Worked problems: a nanobody against a bacterial DUF503 protein

The target is a DUF503 domain-containing protein from bacteria, possibly one domain of it: MLVGVLQLDLNIYQVASLKGKRAVVRKILGRLRNRFPVSAAEVGLYDSWQRAALGFSVVAVERGQIEALFEKIEAEIEGSGLADLGERRAEILSF
The binder is a nanobody of 115 residues, and the first parent is: EVQLVESGGGLVQTGDSLRLSCAASGSTSSIYAMAWFRQAPGKQRELVARVSDKGIINYADFAKVRFTISRDTAKQTVYLQMSSLRPEDTAVYYCAVNTNRGRYWGQGTQVTVSS

Co-folded model of the target and the binder:
């Protein structure tokens, strides 16, 4: 059994307040949860108006399934027009 | 740090094709994806196409039929083949790469499509 963990920093477009940033983050997370079989949450940079850190986890049997899923998540965020991707950390753990 | 150099832009007519290229240099070993974005005047920058180091490709809806992204991993170069160009494709086209330490952008290359 493999567990995939991904953390992505985002640069959020066109927000003028912390409340506005949180609304954009909620929209992004909602879309990702609806489209992909992942656990997803905001995990850092809570006080930044322009940045957020998102965390993701998934269980799978093949490394390639996890890698493809994470790349699709990244592409979905980039295609949304709501945020740029920043720093990325990913691990695939054998369990 | 990664430096990106785009080339291949220019003035063309409706129906023409162009091939954009973008070469990455510097600390390129952590690049996990390369992409093309575009920005028309007064509009927000938008994804055109993205290719991962594993070969997964994503296109924006407007690009799916007319544009093809490819990469040469040995040269750390990404290409965008644009066909059947239309005036609405007029924009500055930006190369971008994703690395574990963040996103890097090129300076952009102008594509202008006249009717």
């Amino acid at each position: 059994m493999l567990v995939g963990v991904l953390q992505l920093d985002l640069n959020i477009y066109q927000v003028a307040s912390l409340k506005g940033k949180r609304a954009v983050v909620r929209k992004i997370l909602g879309r990702l949860r609806n489209r992909f079989p992942v656990s997803a949450a905001e995990v850092g940079l809570y006080d930044s108006w322009q940045r957020a850190a998102l965390g993701f986890s998934v269980v799978a049997v093949e490394r390639g399934q996890i890698e493809a899923l994470f790349e699709k998540i990244e592409a979905e965020i980039e295609g949304s027009g709501l945020a740029d991707l920043g720093e990325r950390r990913a691990e695939i753990l054998s369990f | 740090e990664v430096q990106l150099v785009e080339s291949g832009g220019g003035l063309v007519q409706t129906g023409d094709s162009l091939r954009l290229s973008c070469a990455a240099s510097g600390s390129t070993s952590s690049i996990y994806a390369m992409a093309w974005f575009r920005q028309a005047p007064g509009k927000q920058r938008e994804l055109v196409a993205r290719v991962s180091d594993k070969g997964i490709i994503n296109y924006a809806d407007f690009a799916k039929v007319r544009f093809t992204i490819s990469r040469d991993t040995a040269k750390q170069t990404v290409y965008l083949q644009m066909s059947s160009l239309r005036p609405e494709d007029t924009a500055v086209y930006y190369c971008a790469v994703n690395t574990n330490r963040g996103r890097y952008w090129g300076q952009g290359t102008q594509v202008t499509v006249s009717s």

Residues are numbered sequentially along each chain shown, not by an antibody scheme. Structures and binding outcomes alike are computed, the outcomes from interface scores on predicted structures; nothing here is measured.

The site centres on a target helix running from Glu67 to Gly79. Its exposed face is rich in acid: Glu67, Glu71, Glu74 and Glu78, with the small Ala68 and Ala75 among them. Beside it lie Gly81 and the strand residues Asp84 to Arg88. In the first parent, CDR2 of the nanobody lies along the helix, with Arg50 forming salt bridges to Glu74 and Glu78. In CDR3, Arg103 forms salt bridges to Glu78 and Asp84, and the backbone of Asn100 pairs with that of Arg88. Tyr32 in CDR1 rests against Arg88.

Each problem makes one replacement in the parent, meaning the best design so far.

Variant 1.
Q: Binder Lys54, in CDR2, lies against target Glu67 and Glu71. How would binding shift if the binder took on Lys54Tyr?
A: It would probably strengthen, by a plain margin, so this variant becomes the parent. Tyr54 is modelled against Gly64, Glu67, Ala68 and Glu71, with a side-chain hydrogen bond to Glu67 and a backbone one to Glu71. Asp53 also gains a backbone hydrogen bond to Glu71, while Gln44 loses its bond to Gly81. A likely reason is that tyrosine offers both an aromatic surface and a polar hydroxyl.

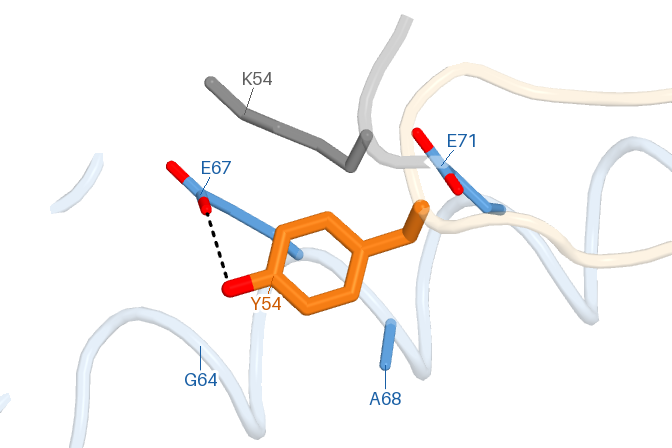
Close-up of Lys54Tyr with target Gly64, Glu67, Ala68 and Glu71; the old side chain is gray, the new one orange and the target's residues blue. Here and below, any dashes link polar atoms that lie close in one sampled model; the discussion ignores those that don't recur across predictions.

Variant 2.
Q: In the parent, which now carries Tyr54, CDR1 residue Tyr32 sits against target Glu74 and Arg88. What verdict would you give Tyr32Gly for binding the target?
A: Unfavourable; binding is predicted to drop by a large margin, and the parent stays. The model no longer settles on a reliable placement, so there are no new contacts to read. Glycine has no side chain to replace the aromatic ring, which probably matters here.

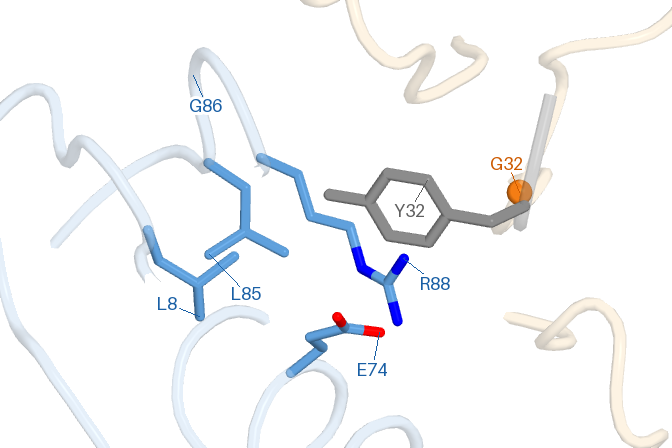
Close-up of Tyr32Gly, laid onto the earlier design's pose, with target Leu8, Glu74, Leu85, Gly86 and Arg88.

Variant 3.
Q: Take the same parent and the same Tyr32, beside Glu74 and Arg88. Describe how the Tyr32Ser variant binds the target compared with the parent.
A: It is expected to bind far more weakly, so the parent is kept. Again the prediction gives no trustworthy arrangement of the two proteins. Serine keeps a hydroxyl but loses the ring, which suggests that a small polar group is not enough at this position.

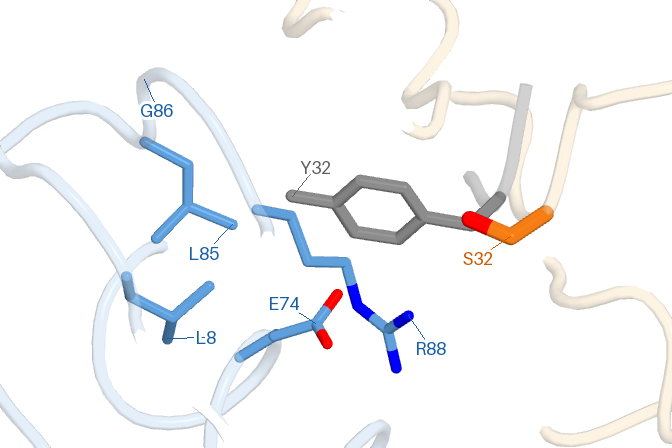
Close-up of Tyr32Ser with target Leu8, Glu74, Leu85, Gly86 and Arg88.

Variant 4.
Q: Arg103, in CDR3, makes salt bridges with target Glu78 and Asp84. Should Arg103Lys go into the affinity-maturation round?
A: Yes; it seems to boost binding, and the predicted gain is large. This variant becomes the parent. Lys103 keeps both salt bridges and also lies snugly against Glu78 and Asp84, though Leu47 gives up its contact with Glu78. Lysine preserves the positive charge that the two acids call for, but the contacts only partly account for so large a gain.

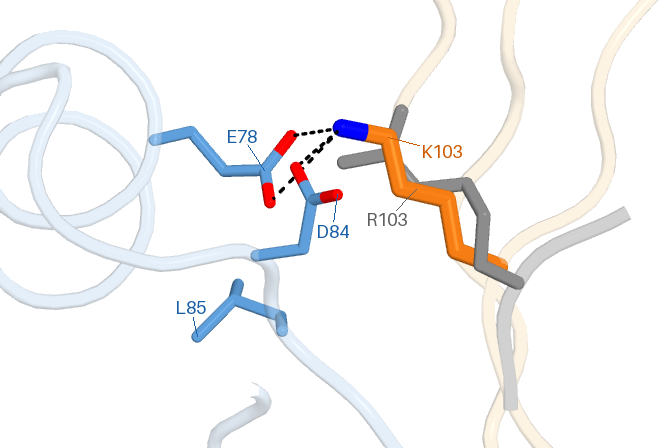
Close-up of Arg103Lys with target Glu78, Asp84 and Leu85.

Variant 5.
Q: The parent now has Tyr54 and Lys103. Its CDR2 residue Arg50 rests against target Glu74, Ala75 and Glu78. What is the likely effect of Arg50Tyr?
A: Likely a loss in binding, and a large one; the parent is unchanged. Tyr50 still reaches Ala75 and Glu78 but not Glu74. Leu47 loses Gly79, Asp53 loses its backbone hydrogen bond to Glu71, and Lys103 loses its packing against Glu78. The probable reason is that tyrosine brings no positive charge to a strongly acidic patch.

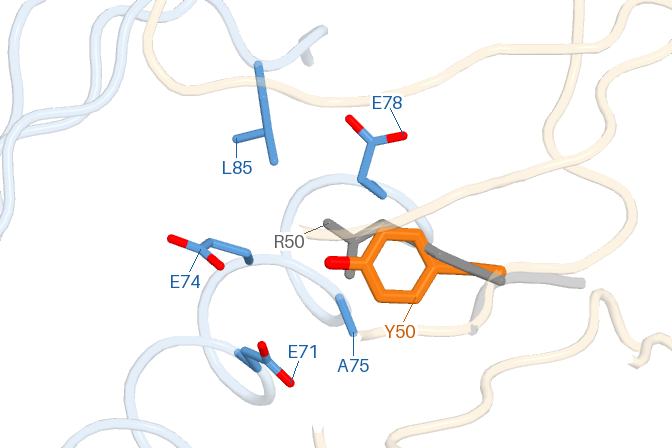
Close-up of Arg50Tyr with target Glu71, Glu74, Ala75, Glu78 and Leu85.

Variant 6.
Q: Arg101, in CDR3, only grazes target Glu87. A colleague asks for a check: is the Arg101Ser variant a better binder than the parent?
A: No, the two are predicted to be on par, and the parent stays. Ser101 has the same marginal contact with Glu87. Since the arginine made so little contact to begin with, there was probably little to lose, despite its charge.

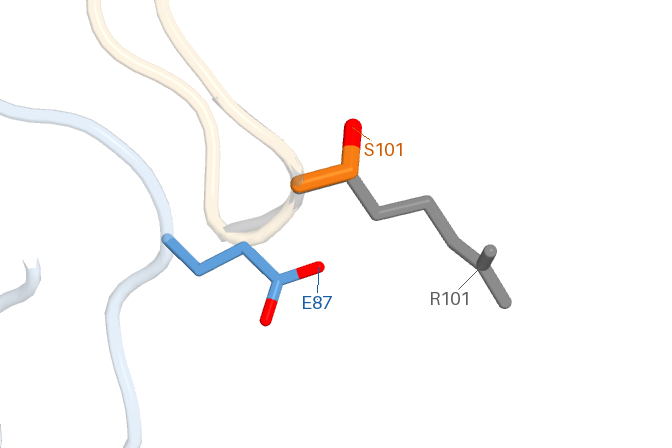
Close-up of Arg101Ser with target Glu87.

Variant 7.
Q: Return to Arg50, alongside target Glu74, Ala75 and Glu78. How would binding shift if the binder took on Arg50Asn?
A: It would likely weaken, by a large margin, so the parent is retained. Asn50 forms a hydrogen bond to Glu78, Asn98 forms another, and Phe37 moves into contact with the same residue. Against that, Asp53 loses its backbone hydrogen bond to Glu71, Ile56 its contact with Glu71, and Lys103 its packing against Glu78. Asparagine is polar but uncharged, and the new hydrogen bonds apparently do not make up for the missing charge.

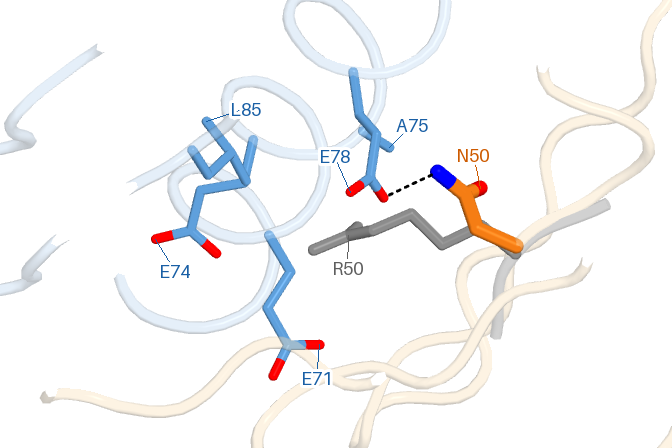
Close-up of Arg50Asn with target Glu71, Glu74, Ala75, Glu78 and Leu85.

Variant 8.
Q: Lys103 both lies against target Glu78 and Asp84 and forms salt bridges with them. What verdict would you give Lys103Leu for binding the target?
A: Unfavourable; binding is predicted to fall steeply, and the parent stands. No dependable docked arrangement emerges. Leucine is greasy and uncharged, so it cannot form a salt bridge with either acid, which is the likeliest cause.

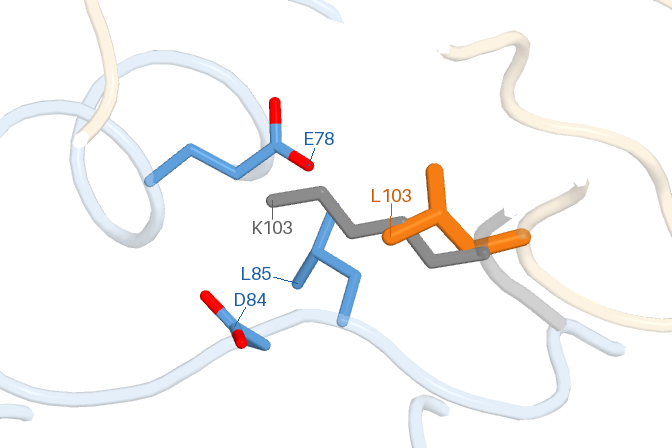
Close-up of Lys103Leu with target Glu78, Asp84 and Leu85.

Variant 9.
Q: Tyr32 still sits against target Glu74 and Arg88. Describe how the Tyr32Asn variant binds the target compared with the parent.
A: It is predicted to bind more weakly, by a plain margin, so the parent is kept. Asn32 makes only marginal contact with Glu71 and Arg88. Arg50 gains salt bridges to Glu74 and Glu78, yet Lys103 loses its packing against Glu78. As with glycine and serine, the aromatic ring is missing, and that probably outweighs the added salt bridges.

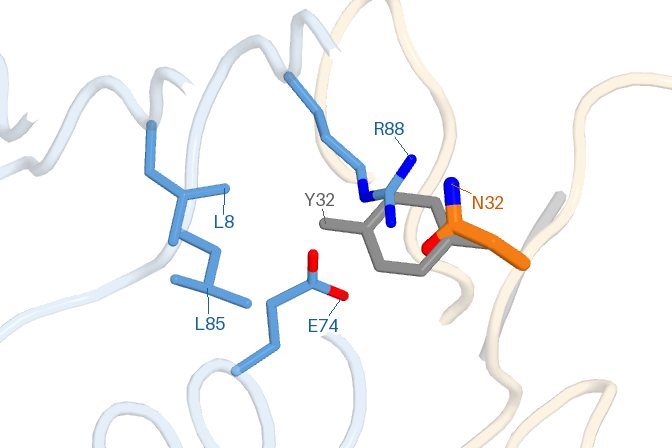
Close-up of Tyr32Asn with target Leu8, Glu74, Leu85 and Arg88.

Variant 10.
Q: Ser52, in CDR2, lies against target Glu71 and forms a hydrogen bond with it. Should Ser52Gly go into the affinity-maturation round?
A: Yes; it seems to boost binding by a plain margin, and the variant becomes the parent. Gly52 itself hardly meets Glu71, and the serine's hydrogen bond is gone. In its place, Gly55 and Ile56 each gain a backbone hydrogen bond to Glu71, and Asp53's negative charge is no longer close to that acid. Perhaps the smaller, more flexible glycine lets the loop adjust.

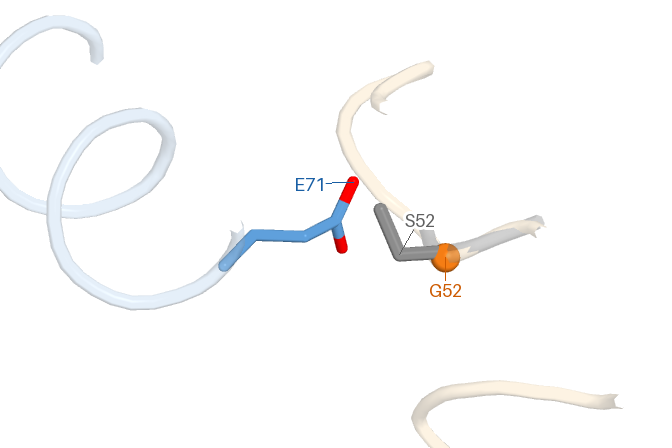
Close-up of Ser52Gly with target Glu71.

Variant 11.
Q: The parent now carries Tyr54, Lys103 and Gly52, and Arg50 still rests against target Glu74, Ala75 and Glu78. What is the likely effect of Arg50Tyr in this new setting?
A: Likely a loss in binding, again a large one, and the parent remains. Tyr50 keeps Ala75 and Glu78 but not Glu74, and Lys103 loses its salt bridge with Asp84. The loss of positive charge beside the acids remains the simplest explanation, with or without Gly52.

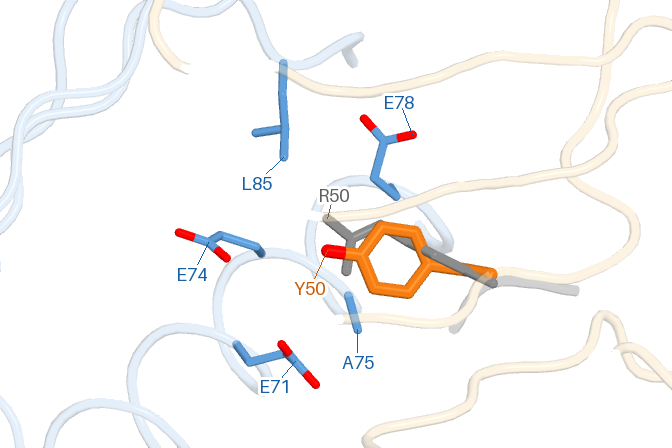
Close-up of Arg50Tyr, in the parent carrying Gly52, with target Glu71, Glu74, Ala75, Glu78 and Leu85.

Variant 12.
Q: Arg101 remains at the margin, just brushing target Glu87. Is the Arg101Leu variant a better binder than the parent?
A: No, they are expected to be on par, and the parent is unchanged. Leu101 touches Glu87 as slightly as the arginine did. A greasy side chain does no better or worse than serine here, which fits a position with little contact.

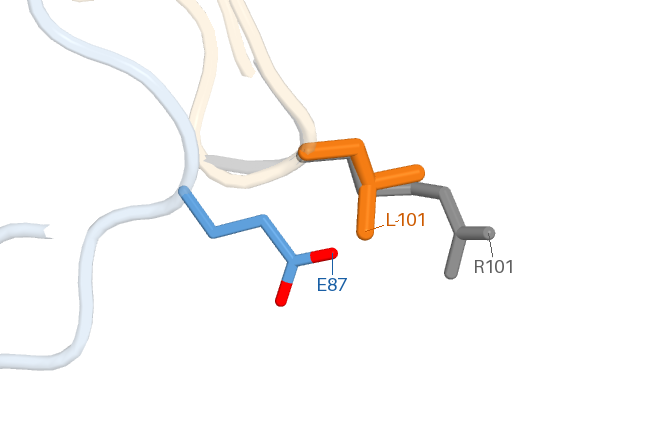
Close-up of Arg101Leu with target Glu87.

Variant 13.
Q: Gly52 makes only slight contact with target Glu71. How would binding shift if the binder took on Gly52His?
A: It would likely weaken, by a large margin; the parent stays. The model finds no convincing placement for this variant. Histidine is much bulkier than glycine, and the space beside the helix probably does not accommodate it.

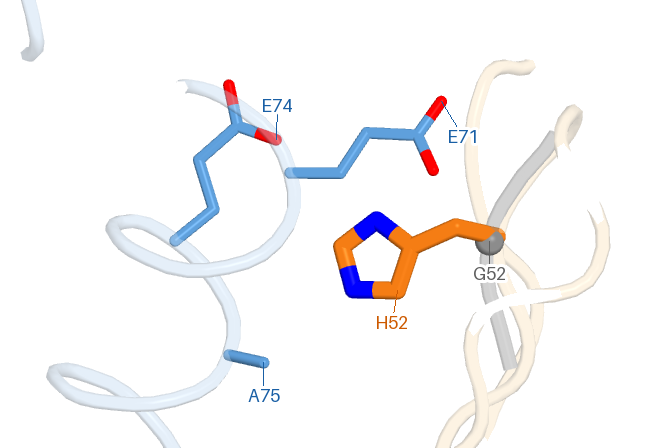
Close-up of Gly52His with target Glu71, Glu74 and Ala75.

Variant 14.
Q: Gly52 is again the residue replaced, with its slight contact to target Glu71. What verdict would you give Gly52Tyr for binding the target?
A: Unfavourable; binding is predicted to go down sharply, and the parent is kept. Here too the placement is unreliable. Tyrosine serves well at position 54, but at 52 its size is probably a burden, as histidine's seems to be.

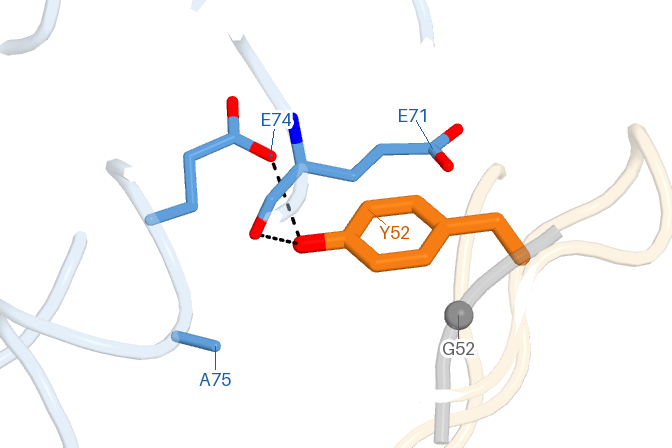
Close-up of Gly52Tyr with target Glu71, Glu74 and Ala75.

Variant 15.
Q: Gly55, in CDR2, forms a hydrogen bond to target Glu71 through its backbone. Describe how the Gly55Arg variant binds the target compared with the parent.
A: It is predicted to bind much as the parent does, so the parent stays. Arg55 keeps the backbone hydrogen bond to Glu71, and its long charged side chain adds no modelled contact. That probably explains the flat result: what matters at 55 comes from the backbone.

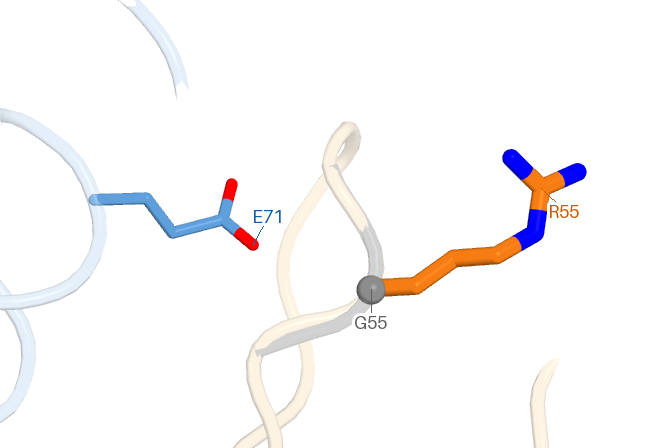
Close-up of Gly55Arg with target Glu71.

Variant 16.
Q: Asn98, in CDR3, lightly touches target Glu78 and Leu85. Should Asn98Ile go into the affinity-maturation round?
A: No; it seems to undermine binding, by a large margin, and the parent stands. Ile98 keeps only a faint contact with Glu78. Arg50 gains salt bridges to Glu74 and Glu78, but Leu47 loses Gly79 and Lys103 loses its packing against Asp84. A greasy side chain may suit this acidic neighbourhood poorly, though the contacts do not fully explain so large a drop.

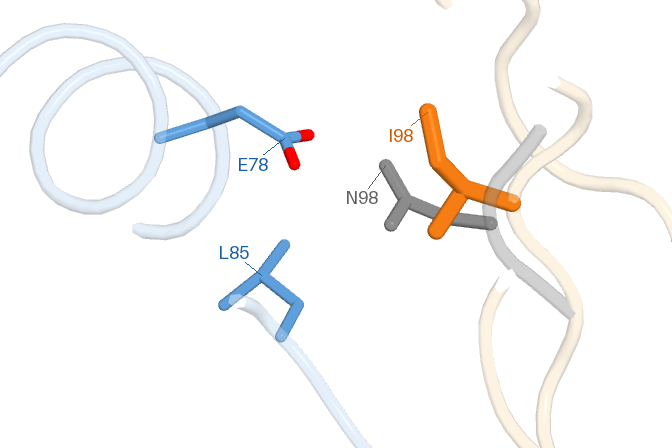
Close-up of Asn98Ile with target Glu78 and Leu85.

The best design overall is therefore the variant with Lys54Tyr + Arg103Lys + Ser52Gly, predicted to bind far better than the starting nanobody: EVQLVESGGGLVQTGDSLRLSCAASGSTSSIYAMAWFRQAPGKQRELVARVGDYGIINYADFAKVRFTISRDTAKQTVYLQMSSLRPEDTAVYYCAVNTNRGKYWGQGTQVTVSS

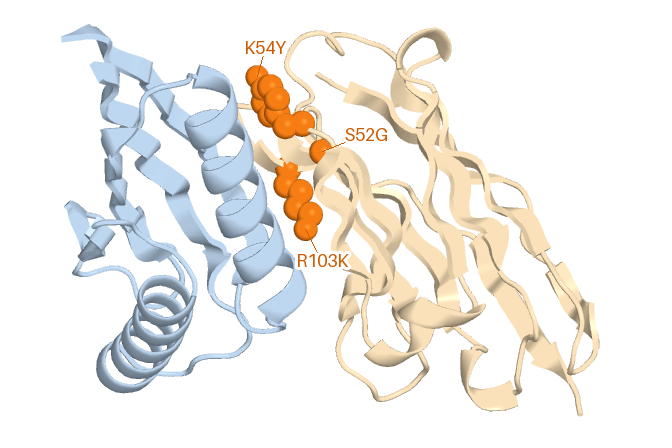
The whole complex, with the target pale blue, the binder pale orange, and the side chains that differ from the start shown as orange spheres.

What does this target want from a binder? The predictions favour positive charge facing its acids. At position 50, arginine beside Glu74 and Glu78 outperforms tyrosine and asparagine. At 103, a positive side chain between Glu78 and Asp84 is favoured, lysine above arginine, while leucine fares badly.

They also favour an aromatic residue at 32, beside Glu74 and Arg88, where glycine, serine and asparagine all lose ground. Tyrosine is preferred to lysine at 54, where it meets Glu67 and Glu71. Position 52 should stay small: glycine is preferred to serine, and histidine and tyrosine are best avoided. At 98, asparagine is worth keeping over isoleucine, though the reason is less clear.

Positions 55 and 101 tolerate the changes tried, so they offer freedom but no predicted gain so far. Gln44, Leu47, Asp53, Ile56, Asn58 and Asn100 also contact the target in the best model, but none was replaced, so their importance remains untested.